The target is a phage protein from Alphaproteobacteria: MKAHEHVILEIARERERQIEGEGWTPEHDDEHVDGELAMAAATYAIHAAKGGAHQPGSRPLIWPWDVAWWKPKDPRRDLIRAAALIVAEIERLDRSKADAR

The starting antibody Fv (chains H: and L:, each numbered sequentially; target residues take no prefix): VH: EVQLQESGPSLVKPSQTLSLTCSVTGDSLYFYKRSWIRKFPGNKLEYMGYIMVGGHTNYHPSLKSRISITRDTSKNQYYLQLNSVTTEDTATYYCARIEDFYWGQGTSVTVSS VL: DIVLTQSPATLSVTPGDSVSLSCRASQSVREELHWYQQKSHESPRLLIKYASTRVSGIPSRFSGSGSGTDFTLSINSVETEDFGMYFCQQSIKQVLTFGGGTKLEIK

All structures and changes in binding described here were predicted by computation, and none was measured in the lab.

Trial 1 paired H:E99→L with H:D100→S in CDR-H3. The resulting complex was predicted to be far looser than with the starting design, which remained the working design. Both acidic residues had rested against L61, and H:E99 had formed a salt bridge with R59. The variant could not be placed reliably. Losing charge near R59 was a plausible cause, although neither substitution was tested alone.

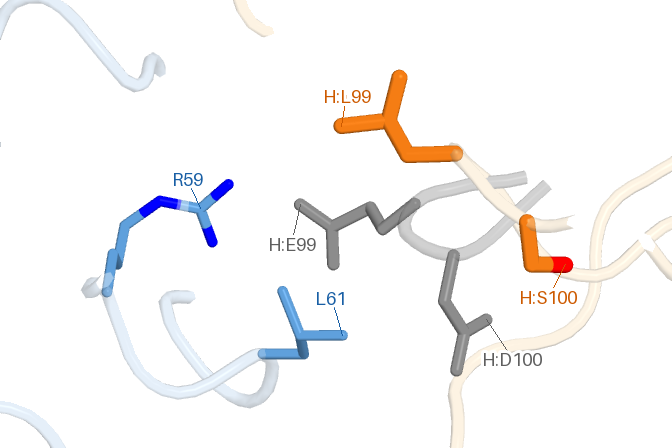
H:E99→L and H:D100→S overlaid on the earlier pose near R59 and L61, with old side chains in gray, new ones in orange and target residues in blue. In every panel, a dashed line is a polar contact in that particular model; only those that persist from model to model count as bonds in the text.

Trial 2 made L:I92→P in CDR-L3. Per the model, it probably lowered affinity sharply. The isoleucine had packed against V67 and A68 while its backbone hydrogen-bonded to theirs. Proline lacks an amide hydrogen and restricts loop shape, which may explain why no dependable pose emerged.

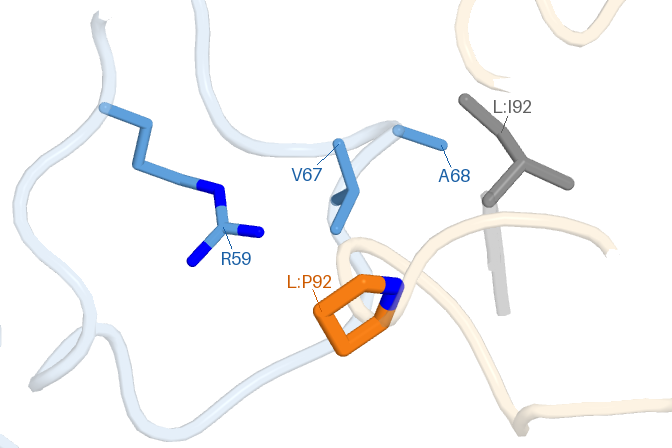
L:I92→P overlaid on the earlier pose, with R59, V67 and A68.

Trial 3 combined L:E31→V and L:Q94→H: a large predicted impairment. In CDR-L1, L:E31 had touched P56. In CDR-L3, L:Q94 had lain against W65 and D66, with a backbone hydrogen bond to D66. The variant's placement was uncertain, and either substitution could have been responsible.

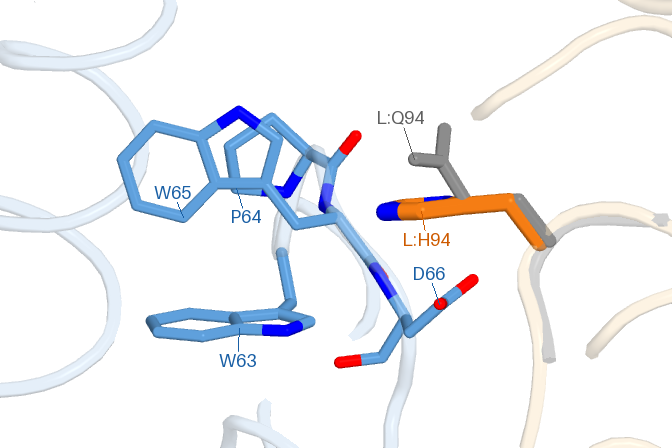
L:Q94→H overlaid on the earlier pose, with W63, P64, W65 and D66.

When H:K33→Y was modeled in trial 4, the complex was strongly destabilized. This CDR-H1 lysine had hydrogen-bonded to the backbone of W63, whereas the tyrosine variant had no well-defined pose. A flexible chain ending in an amine suits a backbone carbonyl, and a rigid ring probably could not reproduce that geometry.

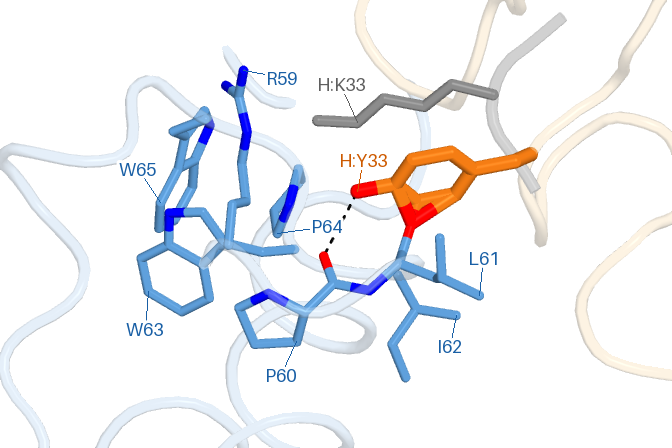
H:K33→Y beside the target stretch from R59 to W65.

In trial 5, the CDR-L3 pair L:S91→M and L:I92→K was predicted to be highly detrimental to binding. L:S91 had only grazed V67, while L:I92 had held V67 and A68. No new contacts could be trusted. Methionine may have crowded the loop, or lysine may have brought charge onto a nonpolar patch.

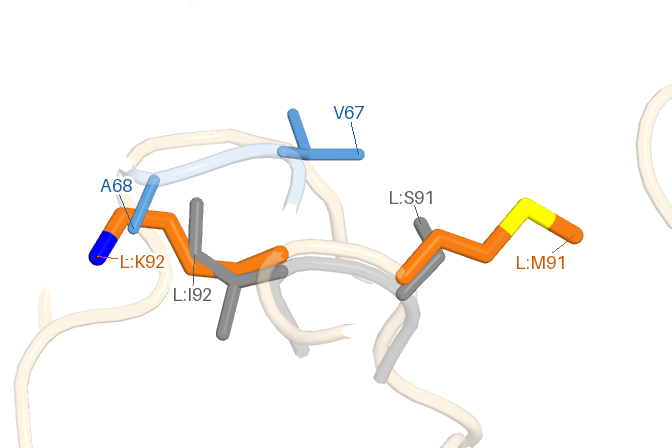
L:S91→M and L:I92→K overlaid on the earlier pose, with V67 and A68.

Trial 6 introduced H:V53→L in CDR-H2 together with L:I92→F. The modeled complex was likely tighter, and this variant became the working design. Leucine kept valine's contact with M39, perhaps fitting it better through its longer reach. Phenylalanine still covered V67 and A68, but retained the backbone bond only to V67. Elsewhere, L:E32 gained a salt bridge with R59, while packing lapsed between H:M52 and P64 and between L:K93 and D66. This trial alone could not divide the credit.

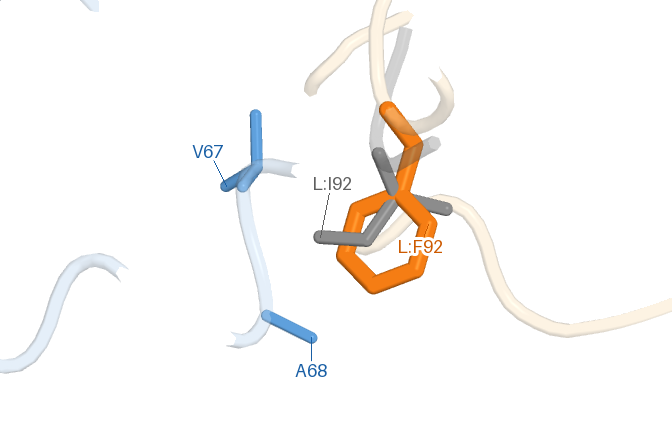
L:I92→F with V67 and A68.

Trial 7 made H:Y50→R in CDR-H2, which, per the model, probably lowered affinity. The tyrosine had hydrogen-bonded to the backbone of P64, but arginine found no lasting partner. H:Y32 and H:D100 also came away from L61, although H:L53 picked up I62. The ring had probably held its hydroxyl in a position that flexible arginine could not match.

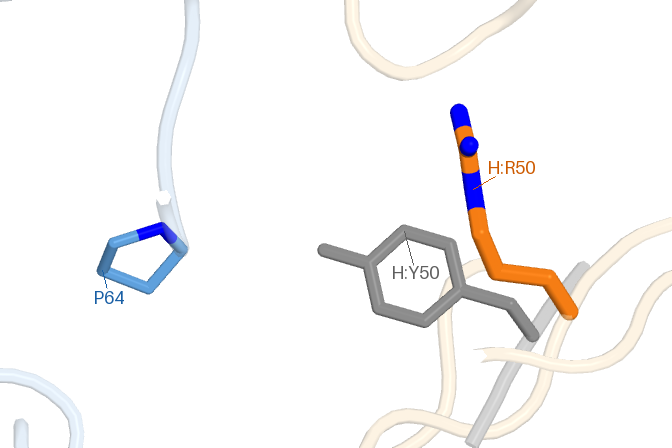
H:Y50→R with P64.

Trial 8 tested L:Y50→S in CDR-L2: a probable severe impairment in the model. This tyrosine had lain against P56 and G57, and with serine the binder had no convincing placement. Proline and glycine offer a surface well suited to an aromatic ring, and serine was presumably too small to cover it.

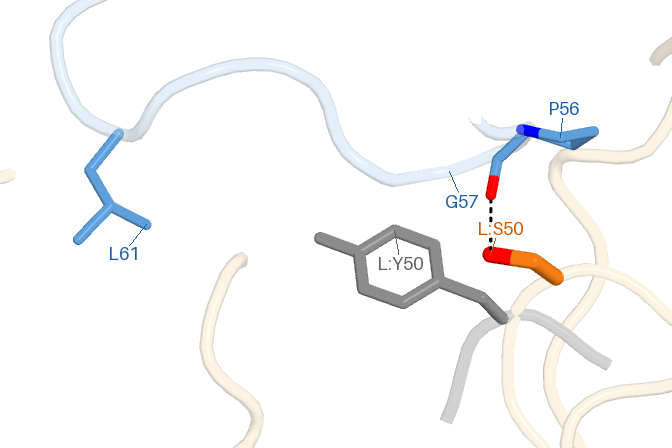
L:Y50→S with P56, G57 and L61.

When L:Y50→N was modeled in trial 9, the complex was greatly destabilized and its arrangement unresolved. Asparagine is larger than serine and also forms hydrogen bonds, yet it could not replace tyrosine either. That suggested the P56 and G57 contact depended on the broad ring more than on a polar group.

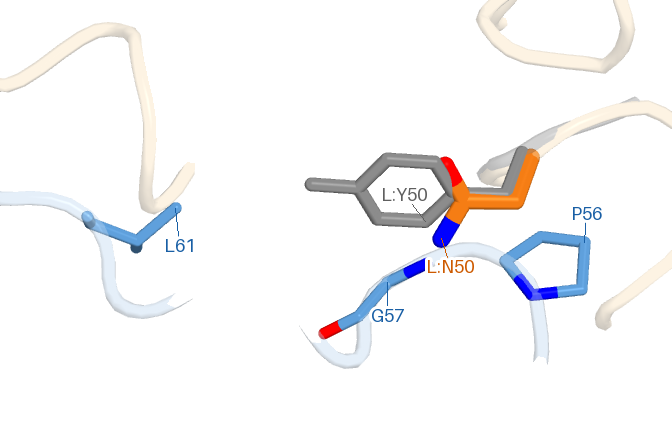
L:Y50→N overlaid on the earlier pose, with P56, G57 and L61.

Trial 10 repeated H:K33→Y, now on the working design from trial 6. For predicted binding, it was very detrimental. Lysine's bond to the W63 backbone again gave way to an uncertain pose, so the substitutions carried forward had apparently not eased the requirement here.

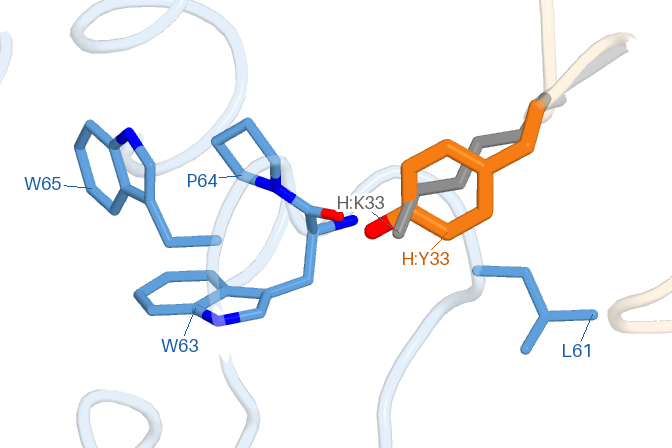
H:K33→Y overlaid on the earlier pose, with L61, W63, P64 and W65.

Trial 11 made H:L53→A, and the computed complex was likely looser than with the working design. Leucine had leaned on M39, whereas alanine made no consistent contact. H:K33 and H:M52 settled against P64, but H:K33 lost its bond to W63 and H:E99 left L61. Together with the valine comparison, this suggested that nonpolar reach toward M39 mattered.

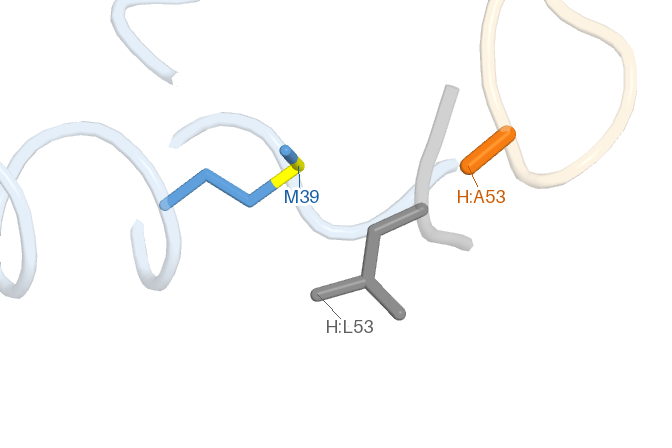
H:L53→A with M39.

Trial 12 joined H:E99→Y to L:F92→G. Per the model, the pair probably reduced affinity greatly. H:E99 had packed against L61, and L:F92 against V67 and A68, with a backbone bond to V67. Glycine removes that packing surface and loosens the loop, while tyrosine replaces charge with bulk. Without a reliable structure or single substitutions, their effects could not be separated.

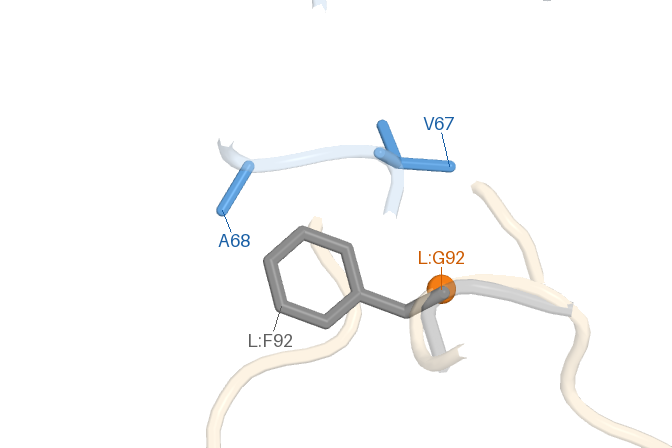
L:F92→G overlaid on the earlier pose, with V67 and A68.

Trial 13 tested H:G55→S in CDR-H2: a probable wash in the prediction, and it was not kept. Serine, like glycine, only brushed D34. A new contact between H:F31 and I62 brought no evident benefit. The position seemed peripheral enough to accept a small side chain.

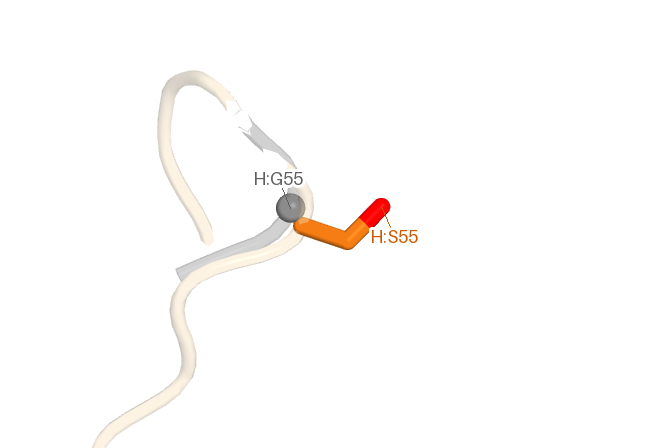
A close view of H:G55→S.

When the reversion L:F92→I was modeled in trial 14, the complex was about as stable as before, and phenylalanine stayed. Isoleucine covered the same V67 and A68 patch and restored the backbone bond to A68. L:K93 regained its packing against D66, while L:E32 lost its salt bridge with R59. Because this variant differed from the start only by H:V53→L, that substitution probably accounted for most of the gain in trial 6.

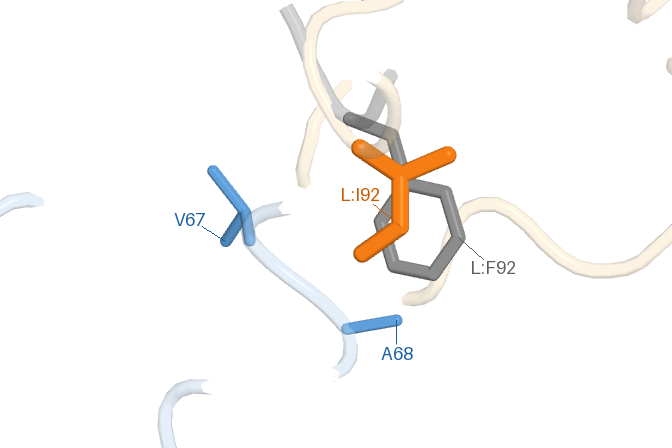
L:F92→I with V67 and A68.

In trial 15, L:E32→L in CDR-L1 was strongly detrimental to predicted binding. The glutamate had paired with R59 and touched V67, and the leucine variant could not be positioned with confidence. The salt bridge alone seemed an insufficient explanation, since trial 14 had lost it at no clear cost. Leucine's branched shape or lack of polarity may also have mattered.

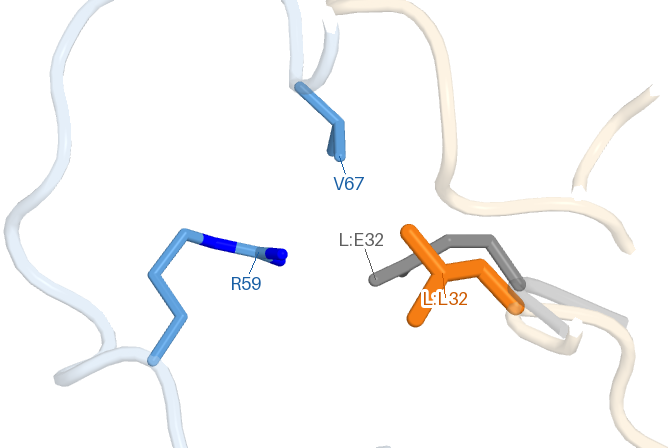
L:E32→L overlaid on the earlier pose, with R59 and V67.

Trial 16 made H:G55→R. The complex was predicted to be tighter, and the substitution entered the working design. Arginine, like the glycine before it, made only glancing contact with D34, and the sole gain elsewhere was L:K93 packing against D66. These contacts did not readily explain the result, though a positive charge near acidic D34 and E36 could have helped.

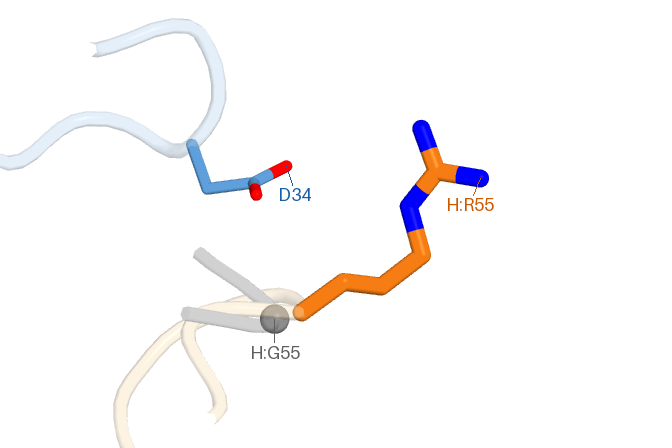
H:G55→R with D34.

Trial 17 combined L:Y50→D and L:F92→I. Per the model, they probably cut affinity steeply, leaving no credible pose. The tyrosine had covered P56 and G57, and the phenylalanine V67 and A68. Isoleucine had been tolerated in trial 14, so aspartate was the likelier cause, consistent with the other small polar replacements of L:Y50.

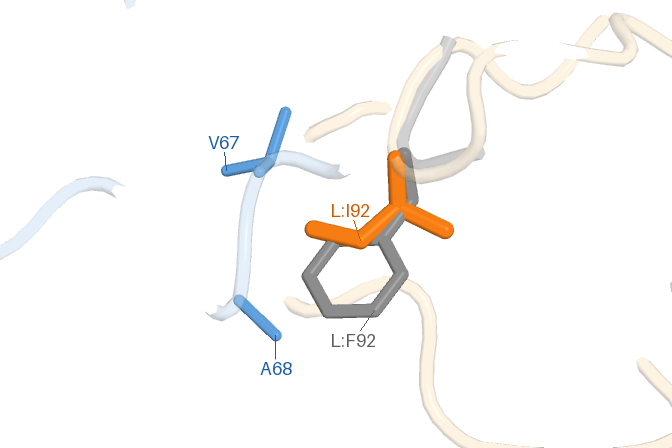
L:F92→I overlaid on the earlier pose, with V67 and A68.

Trial 18 tested L:K93→R in CDR-L3: a probable improvement in predicted binding, and it was carried forward. Lysine had packed against D66 and formed a salt bridge with it, whereas arginine lay against A68. H:F31 gained contact with M39, and H:K33 added packing against P64 and a hydrogen bond to the W65 backbone. Meanwhile H:M52 left M39, L:E32 lost its bridge to R59, and L:Q94 lost a bond to the P64 backbone. The benefit may therefore have come from a resettling across both chains.

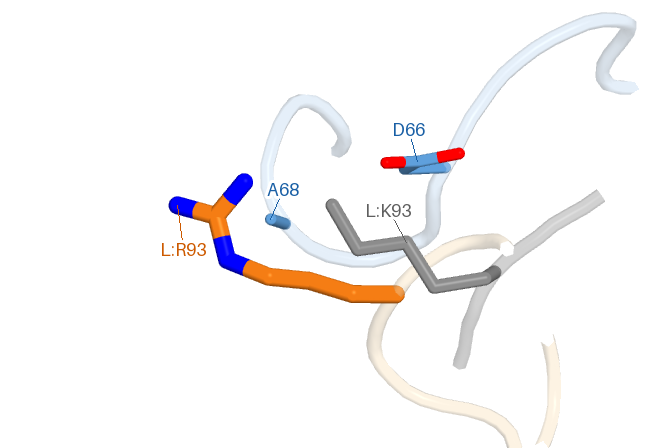
L:K93→R with D66 and A68.

The best design overall carried H:V53→L, H:G55→R, L:I92→F and L:K93→R: VH: EVQLQESGPSLVKPSQTLSLTCSVTGDSLYFYKRSWIRKFPGNKLEYMGYIMLGRHTNYHPSLKSRISITRDTSKNQYYLQLNSVTTEDTATYYCARIEDFYWGQGTSVTVSS VL: DIVLTQSPATLSVTPGDSVSLSCRASQSVREELHWYQQKSHESPRLLIKYASTRVSGIPSRFSGSGSGTDFTLSINSVETEDFGMYFCQQSFRQVLTFGGGTKLEIK

It was predicted to bind far better than the start, with moderate confidence in the modeled interface. In this structure H:R55 formed a salt bridge and a backbone hydrogen bond with D34, lending some support to a role for charge in trial 16.

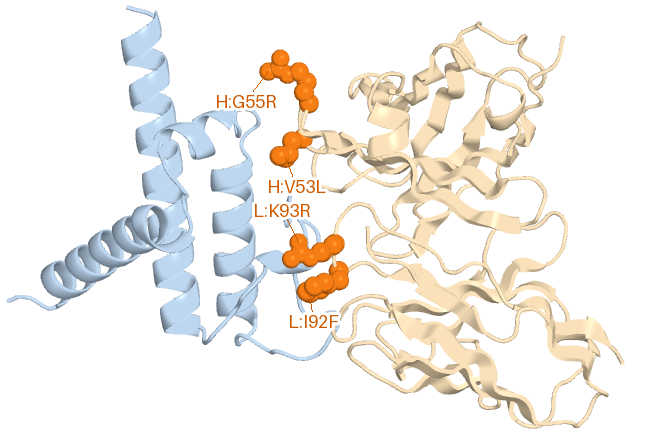
The whole final complex, with the target in pale blue, the binder in pale orange and side chains that differ from the start as orange spheres.

Taken together, the predictions favored a binder that followed the largely looped stretch from P56 to A68, hydrogen-bonding to its backbone and covering its nonpolar surfaces. That meant lysine at H:33 for the W63 and W65 backbone, tyrosine at H:50 for the P64 backbone, and the tyrosine ring at L:50 over P56 and G57. At L:92, isoleucine and phenylalanine served about equally, each covering V67 and A68 while allowing backbone pairing.

Around that core, the predictions favored leucine at H:53 against M39, arginine at H:55 near D34, arginine at L:93 beside A68, and glutamate at L:32 near R59 and V67. They also supported keeping H:E99 and H:D100 by R59 and L61, along with L:E31, L:S91 and L:Q94, although these were changed only in paired trials. They disfavored small polar residues at L:50, tyrosine at H:33, arginine at H:50, alanine at H:53, leucine at L:32 and proline at L:92. Glycine and lysine at L:92 were also suspect, on the weaker evidence of paired substitutions.